Protein ApaG, from Pseudomonadota, is the target, and the binder is an antibody Fv, a heavy-chain and light-chain variable domain pair. Residues are numbered sequentially along each chain shown.

Target (ApaG): MPNYKLQVEVVPQYLPEQSDPAGDLYTFAYSITILNTGDIAAQVISRSWSVNDANGLHEKIKGLGVVGYQPLLQPGEKFQYTSGTRLRTPTGTMHGSYFCVAEDGEKFDVDIPMFVLDALSNESGKRNLH

Starting design, heavy chain then light chain: VH: EVQLVESGGGLVQPGGSLRLSCATSGFTLSDAFMSWVRQAPGKGLVWIGEVLGKRGITNYTPSLKDQFTISRDNAKNTLYLQMNSLRAEDTAVYYCTRALFKYGKHWTLVLAYWGQGTLVTVSS VL: DIQMTQSPSSLSASVGDRVTITCRASQDISDNLNWYQQKPGKAPKLLIYYASSLQSGVPSRFSGSGSGTDFTFTISSLQPEDIATYYCQQYVGGPYTFGQGTKLEIK

In silico complex, binder last:
Amino acid sequence: MPNYKLQVEVVPQYLPEQSDPAGDLYTFAYSITILNTGDIAAQVISRSWSVNDANGLHEKIKGLGVVGYQPLLQPGEKFQYTSGTRLRTPTGTMHGSYFCVAEDGEKFDVDIPMFVLDALSNESGKRNLH
Amino acid sequence: EVQLVESGGGLVQPGGSLRLSCATSGFTLSDAFMSWVRQAPGKGLVWIGEVLGKRGITNYTPSLKDQFTISRDNAKNTLYLQMNSLRAEDTAVYYCTRALFKYGKHWTLVLAYWGQGTLVTVSS
Amino acid sequence: DIQMTQSPSSLSASVGDRVTITCRASQDISDNLNWYQQKPGKAPKLLIYYASSLQSGVPSRFSGSGSGTDFTFTISSLQPEDIATYYCQQYVGGPYTFGQGTKLEIK
């Protein structure tokens, strides 16, 4: 039985120059690496994101592909891309999944583990405790 | 105001090494998405590679990966391009660029700011 | 790598003419395409992103269209200051590749 496995790494970053805190607008980039750690080629077909801000607002984003592309990854191949999102609060979280199809027709989901969006992480010194 | 100023170009012999600098101001370099792009005389633009954000993740055009290294000194607001084993085909103007996200149908990345470039000539 | 092919490689036109440049991608890039202008002796300048979105401060005579693999860049009424080489660039994944350029000259 083939091993259907894509590994996902996410690196988030706050973009202060492309944000407007006075207008409750906080822009973040997230850089993603998708690595086929399985033994069969697989194509990323669509993405699903859950975005949560500090006020408890939950938004879902779904779409075909990633940055306009549906990469087909051979075993050991990777695809890297950077995208963005916007929050009304200086902190929040994202998590999601990719819907994938292997070259044998098998369908599987790949979890994107939750990561924190934090506009306050650039402050000098120590983080404030609650 | 964003400024990018490349320096360190000049004449170098084949097989030599050279380090280019890009002095940056008007933004926080450690947060930025930076690239190097080159242009041989009379030729088109070639993307060399990038350094991304706080973690400094680097990516390169595969054919150039073993020859070039992108680094930065965030305390000095300076981006570097280390070039090794230079050949005549590496003769070009080298540009430092800063990428920004633009919003349209969804988020996209554009090379929004460019320096004036620095000329590297590889010749005996 | 995604290859970008521009056509024509050079062209001459008169002030006031409508100028059209095309760009073809080797695979579907949706609308992830930028257009840059490079005037002689200068660094490139972003004109259009996302195939058709005009960068701030760029005159409205510049426009872009297309999606998938075929893209068009248009100058509706050529001006003397539009002498430049124009480059398309895909942004889907690394390496981010440019077309070979189209050199535009005034007759």

The heavy chain does most of the gripping. Its CDR-H3 lies over target strands: F101 packs on L15, A29, T82 and S83, W107 covers T27 and G84 to R86, and R98 forms a salt bridge with E17. F33 in CDR-H1 packs on Q13 and A29, while R55 and I57 in CDR-H2 lie against V11. The light chain works the loop around V67, G68 and Y69, mostly through CDR-L1, with V92 of CDR-L3 packing on Y69.

Structures and outcomes alike are computed, not measured: each change is judged by how a structure prediction model rates the resulting interface. Each mutant is compared with the parent, the best design so far.

### Trial 1: heavy-chain G53M/F101Y

This double mutant puts methionine at position 53 in CDR-H2 and tyrosine at 101 in CDR-H3. It scores below the parent, which is kept. In the parent, G53 only grazes the target's Q13, while F101 sits among L15, A29, T82 and S83, and its backbone hydrogen-bonds to Q18. The model does not place either new side chain with confidence. Added bulk at 53 and an added hydroxyl at 101 may both disturb a close fit, but the pair can't be separated.

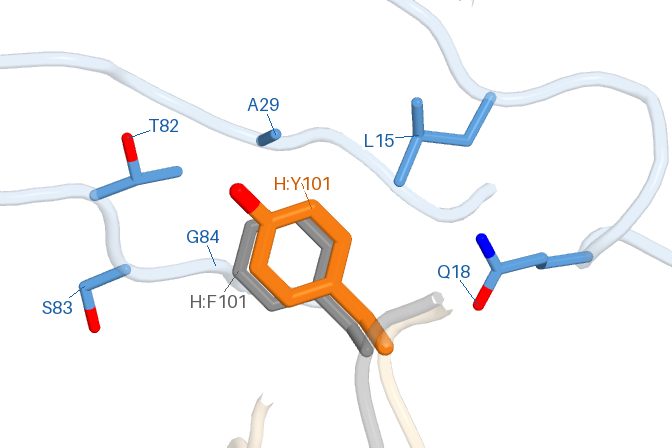
Heavy-chain F101Y near target residues L15, Q18, A29, T82, S83 and G84, with the old side chain gray, the new one orange and the target blue. Each close-up shows one of several predicted models, with close polar atoms joined by dashes; the text goes by what most predictions agree on, which may be fewer bonds.

### Trial 2: heavy-chain F33Q

Glutamine replaces phenylalanine in CDR-H1. Predicted binding is weaker, and the parent stays. F33 packs its ring on Q13 and A29; the mutant's position here is uncertain. Glutamine is polar and has no ring, so it is probably a poorer partner for the small, greasy A29.

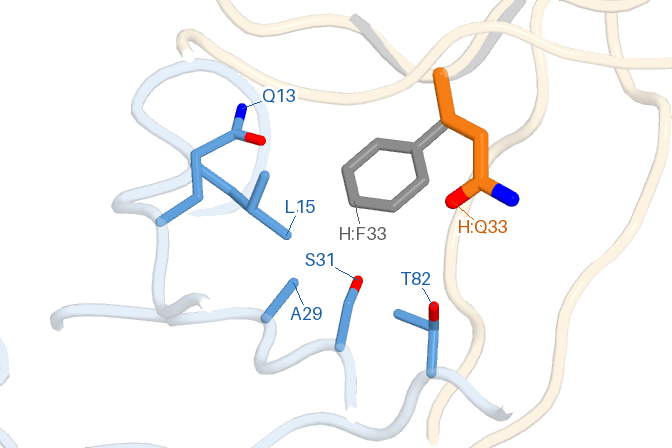
Heavy-chain F33Q, laid onto the earlier design's pose, near target residues Q13, L15, A29, S31 and T82.

### Trial 3: light-chain V92M

In CDR-L3, valine becomes methionine. The mutant is less likely to bind, by the model, so the parent carries on. V92 packs on the target's Y69, and no reliable placement emerges for M92. Both side chains are hydrophobic, so the likelier problem is methionine's greater length.

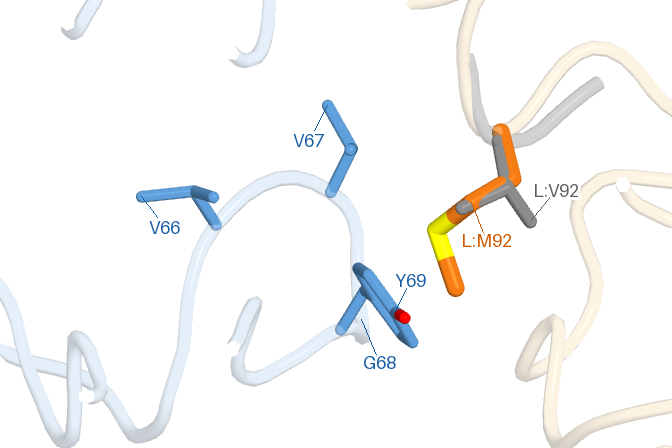
Light-chain V92M near target residues V66, V67, G68 and Y69.

### Trial 4: light-chain G93W

The next position in CDR-L3 goes from glycine, with no side chain, to tryptophan, the largest. This change is predicted to diminish binding and is dropped. G93 lies just within reach of the target's F79 and Q80, and the model is unsure where W93 would go. There may simply be too little room for so large a ring system.

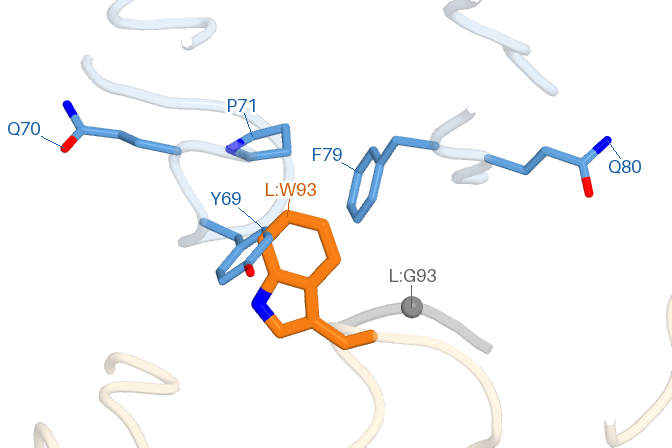
Light-chain G93W, laid onto the earlier design's pose, near target residues Y69, Q70, P71, F79 and Q80.

### Trial 5: light-chain Y91L

Still in CDR-L3, leucine takes the place of tyrosine. The mutant scores below the parent, which remains in place. Y91 has no lasting contact with the target, and L91 is not confidently positioned either. The contacts therefore don't explain the predicted loss.

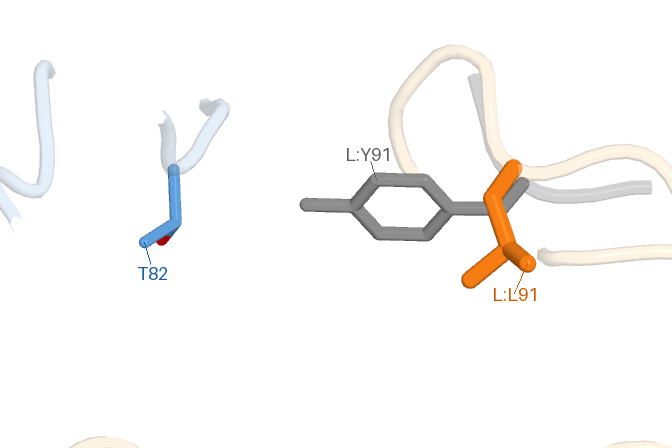
Light-chain Y91L near target residue T82.

### Trial 6: heavy-chain F101H

Position 101 in CDR-H3 changes again, this time to histidine alone. By the model, the mutant is far less likely to bind, and the parent is retained. F101 is the residue packed on L15, A29, T82 and S83, and the model finds no trustworthy position for H101. Histidine keeps a ring but is much more polar, which probably suits this largely nonpolar contact badly.

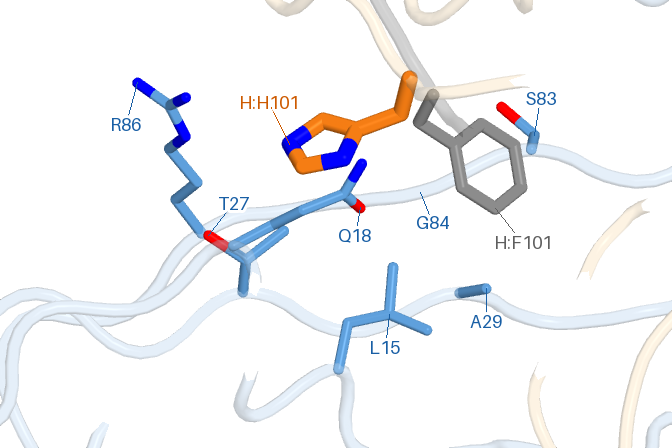
Heavy-chain F101H near target residues L15, Q18, T27, A29, S83, G84 and R86.

### Trial 7: heavy-chain L100N

One residue earlier in CDR-H3, leucine becomes asparagine. Predicted binding is weaker, so the parent is unchanged. L100 packs on the target's Q18, whereas the pose of N100 is too uncertain to read. Asparagine is shorter and polar, and likely gives up hydrophobic contact with the carbon chain of Q18.

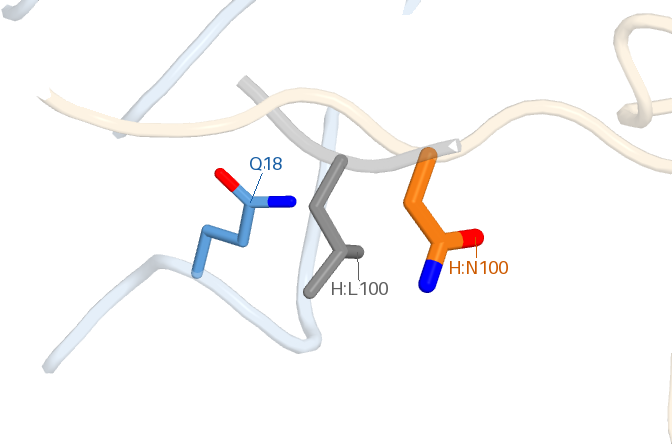
Heavy-chain L100N near target residue Q18.

### Trial 8: light-chain I29F

In CDR-L1, isoleucine becomes phenylalanine. This change is predicted to boost binding, and the mutant becomes the new parent. I29 grazes G68 of the target; F29 makes similarly light contact with both G68 and Y69. Nearby, light-chain S30 gains a backbone-to-backbone hydrogen bond with G68, while Q27 loses its packing on Y69 and N32 its bond to the V67 backbone. On the heavy chain, the backbone of K54 now bonds to Q13. A larger aromatic side chain may suit a spot beside a tyrosine.

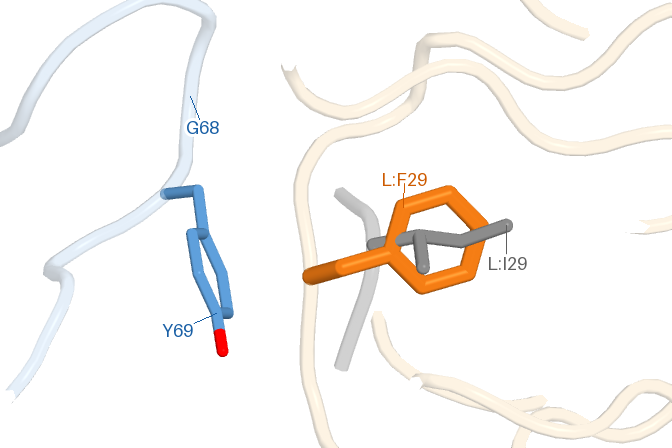
Light-chain I29F near target residues G68 and Y69.

### Trial 9: heavy-chain L100M/Y103P

Two CDR-H3 changes arrive together: methionine at 100 and proline at 103. The double mutant scores above the parent and replaces it. L100 had come to touch Q18 only lightly, and M100 packs on it. Y103 had no steady contact, while P103 packs on the target's R86. Around them, F101 adds packing on G84, and the backbones of H106 and W107 both bond to S83, as W107 gives up its side-chain bond to the G84 backbone. Methionine's longer, flexible chain may reach Q18 better, but neither change can claim the gain alone.

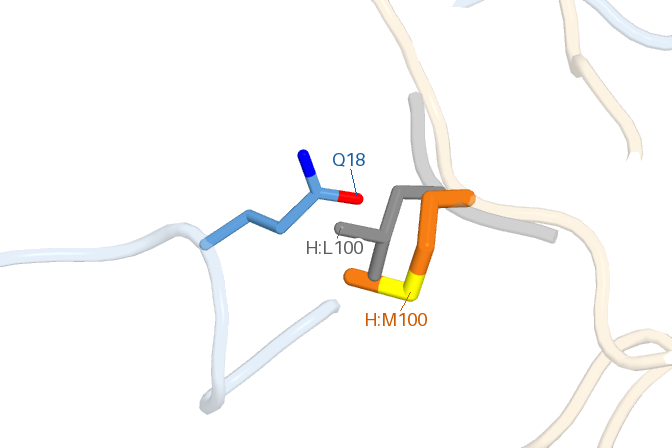
Heavy-chain L100M near target residue Q18.

### Trial 10: heavy-chain F33Y/F101W

Two aromatic residues are exchanged for other aromatics, in CDR-H1 and CDR-H3. Predicted binding is much weaker, and the parent stands. There, F33 packs on L15 and A29, and F101 on L15, S83 and G84. Neither replacement is placed with confidence. The hydroxyl of tyrosine and the bulk of tryptophan are both plausible culprits, and the trial can't say which matters more.

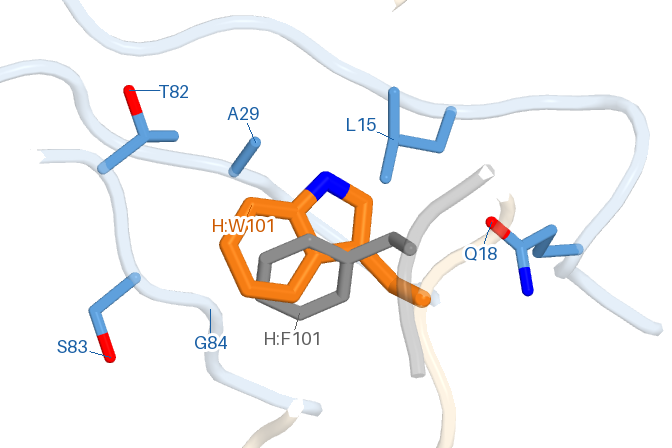
Heavy-chain F101W near target residues L15, Q18, A29, T82, S83 and G84.

### Trial 11: heavy-chain H106D/light-chain V92R

Aspartate enters CDR-H3 as arginine enters CDR-L3. The model rates this mutant less likely to bind, so the parent is kept. D106 gains a salt bridge with the target's R47 but loses H106's packing on V67 and its backbone bond to S83. R92 still packs on Y69, as V92 did. Contacts also vanish elsewhere on the heavy chain: I57 with V11, F101 with G84, and L109 with T82. The new charge pair apparently doesn't repay the lost packing, though the two changes remain entangled.

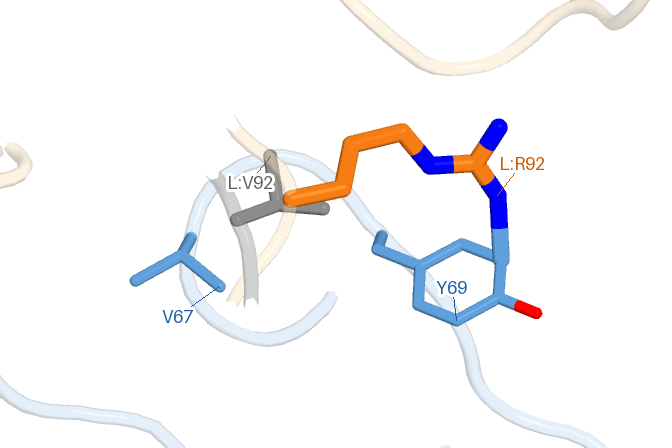
Light-chain V92R near target residues V67 and Y69.

### Trial 12: light-chain F29I

This mutant returns CDR-L1 position 29 to isoleucine, now alongside M100 and P103. It scores far below the parent, so F29 stays. In the parent, F29 packs on Y69; I29 only skims G68. On the heavy chain, F101 loses its packing on G84, and the backbones of H106 and W107 lose their bonds to S83, though W107 regains its side-chain bond to the G84 backbone. The lost ring contact with Y69 is a likely contributor.

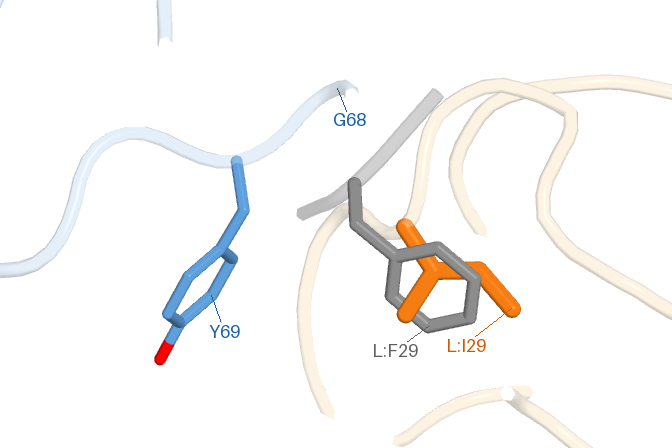
Light-chain F29I near target residues G68 and Y69.

### Trial 13: heavy-chain L52Q

In CDR-H2, glutamine replaces leucine. The model sees practically no difference, and the parent is carried forward. L52 lightly touches S31, Q80 and T82, whereas Q52 hydrogen-bonds to S31 and T82. At the same time, F33 loses its packing on L15. The polar gain and the hydrophobic loss may roughly cancel.

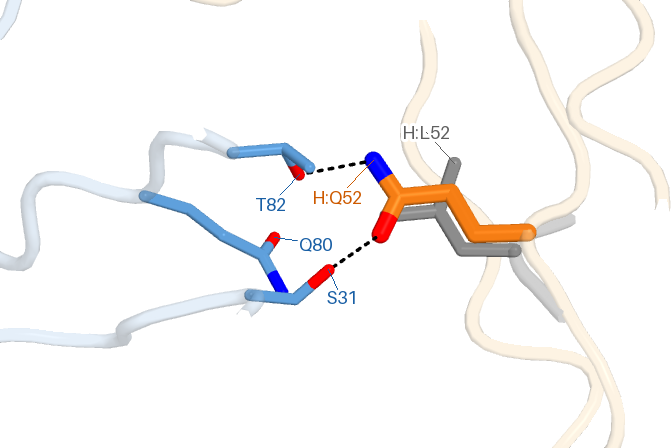
Heavy-chain L52Q near target residues S31, Q80 and T82.

### Trial 14: heavy-chain F101L

Leucine replaces phenylalanine at 101 in CDR-H3. Predicted binding is much stronger, and the mutant becomes the parent. L101 keeps F101's packing on L15 and S83 and its backbone bond to Q18, exchanging contact with G84 for contact with A29. W107 also packs on S83, while H106 loses its backbone bond there. Leucine is hydrophobic but smaller and ringless, which may fit this site more closely.

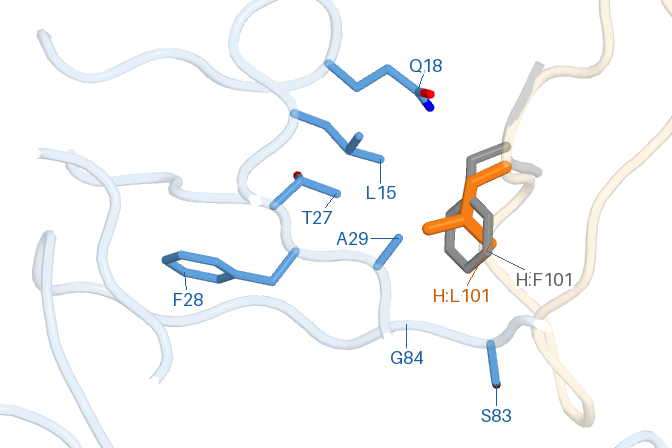
Heavy-chain F101L near target residues L15, Q18, T27, F28, A29, S83 and G84.

### The final design

The last mutant is the overall best, with predicted binding far stronger than the start's. It carries light-chain I29F and heavy-chain L100M, Y103P and F101L.

Final design, heavy chain then light chain: VH: EVQLVESGGGLVQPGGSLRLSCATSGFTLSDAFMSWVRQAPGKGLVWIGEVLGKRGITNYTPSLKDQFTISRDNAKNTLYLQMNSLRAEDTAVYYCTRAMLKPGKHWTLVLAYWGQGTLVTVSS VL: DIQMTQSPSSLSASVGDRVTITCRASQDFSDNLNWYQQKPGKAPKLLIYYASSLQSGVPSRFSGSGSGTDFTFTISSLQPEDIATYYCQQYVGGPYTFGQGTKLEIK

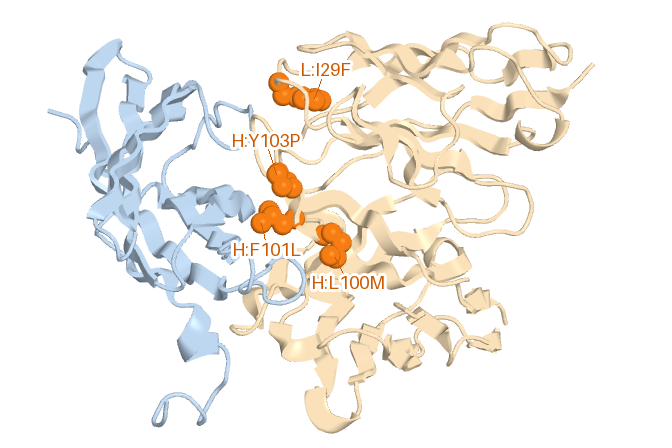
The whole final complex, with the target pale blue, the binder pale orange and the changed side chains as orange spheres.

### What this target wants from a binder

The predictions favor a heavy chain that lays hydrophobic side chains over the target's strands. At 101, facing L15, A29 and S83, they prefer leucine to phenylalanine and count strongly against histidine; tyrosine and tryptophan also fared badly, but only in double mutants. At 33, phenylalanine is favored over glutamine, and probably over tyrosine. At 100, beside Q18, asparagine looks poor and methionine promising, though methionine was tested only together with P103. Position 52 appears to tolerate either leucine or glutamine.

W107, packed along S83 to R86, and R98, paired with E17, look like anchors in the final model, but neither was varied.

On the light chain, the predictions favor an aromatic phenylalanine at 29, near G68 and Y69, a preference seen in both directions. They also favor a compact valine at 92 over methionine, and glycine at 93 over tryptophan. The things to avoid are polar replacements in the hydrophobic contacts, oversized side chains where space seems tight and, more tentatively, trading H106's packing for a new salt bridge.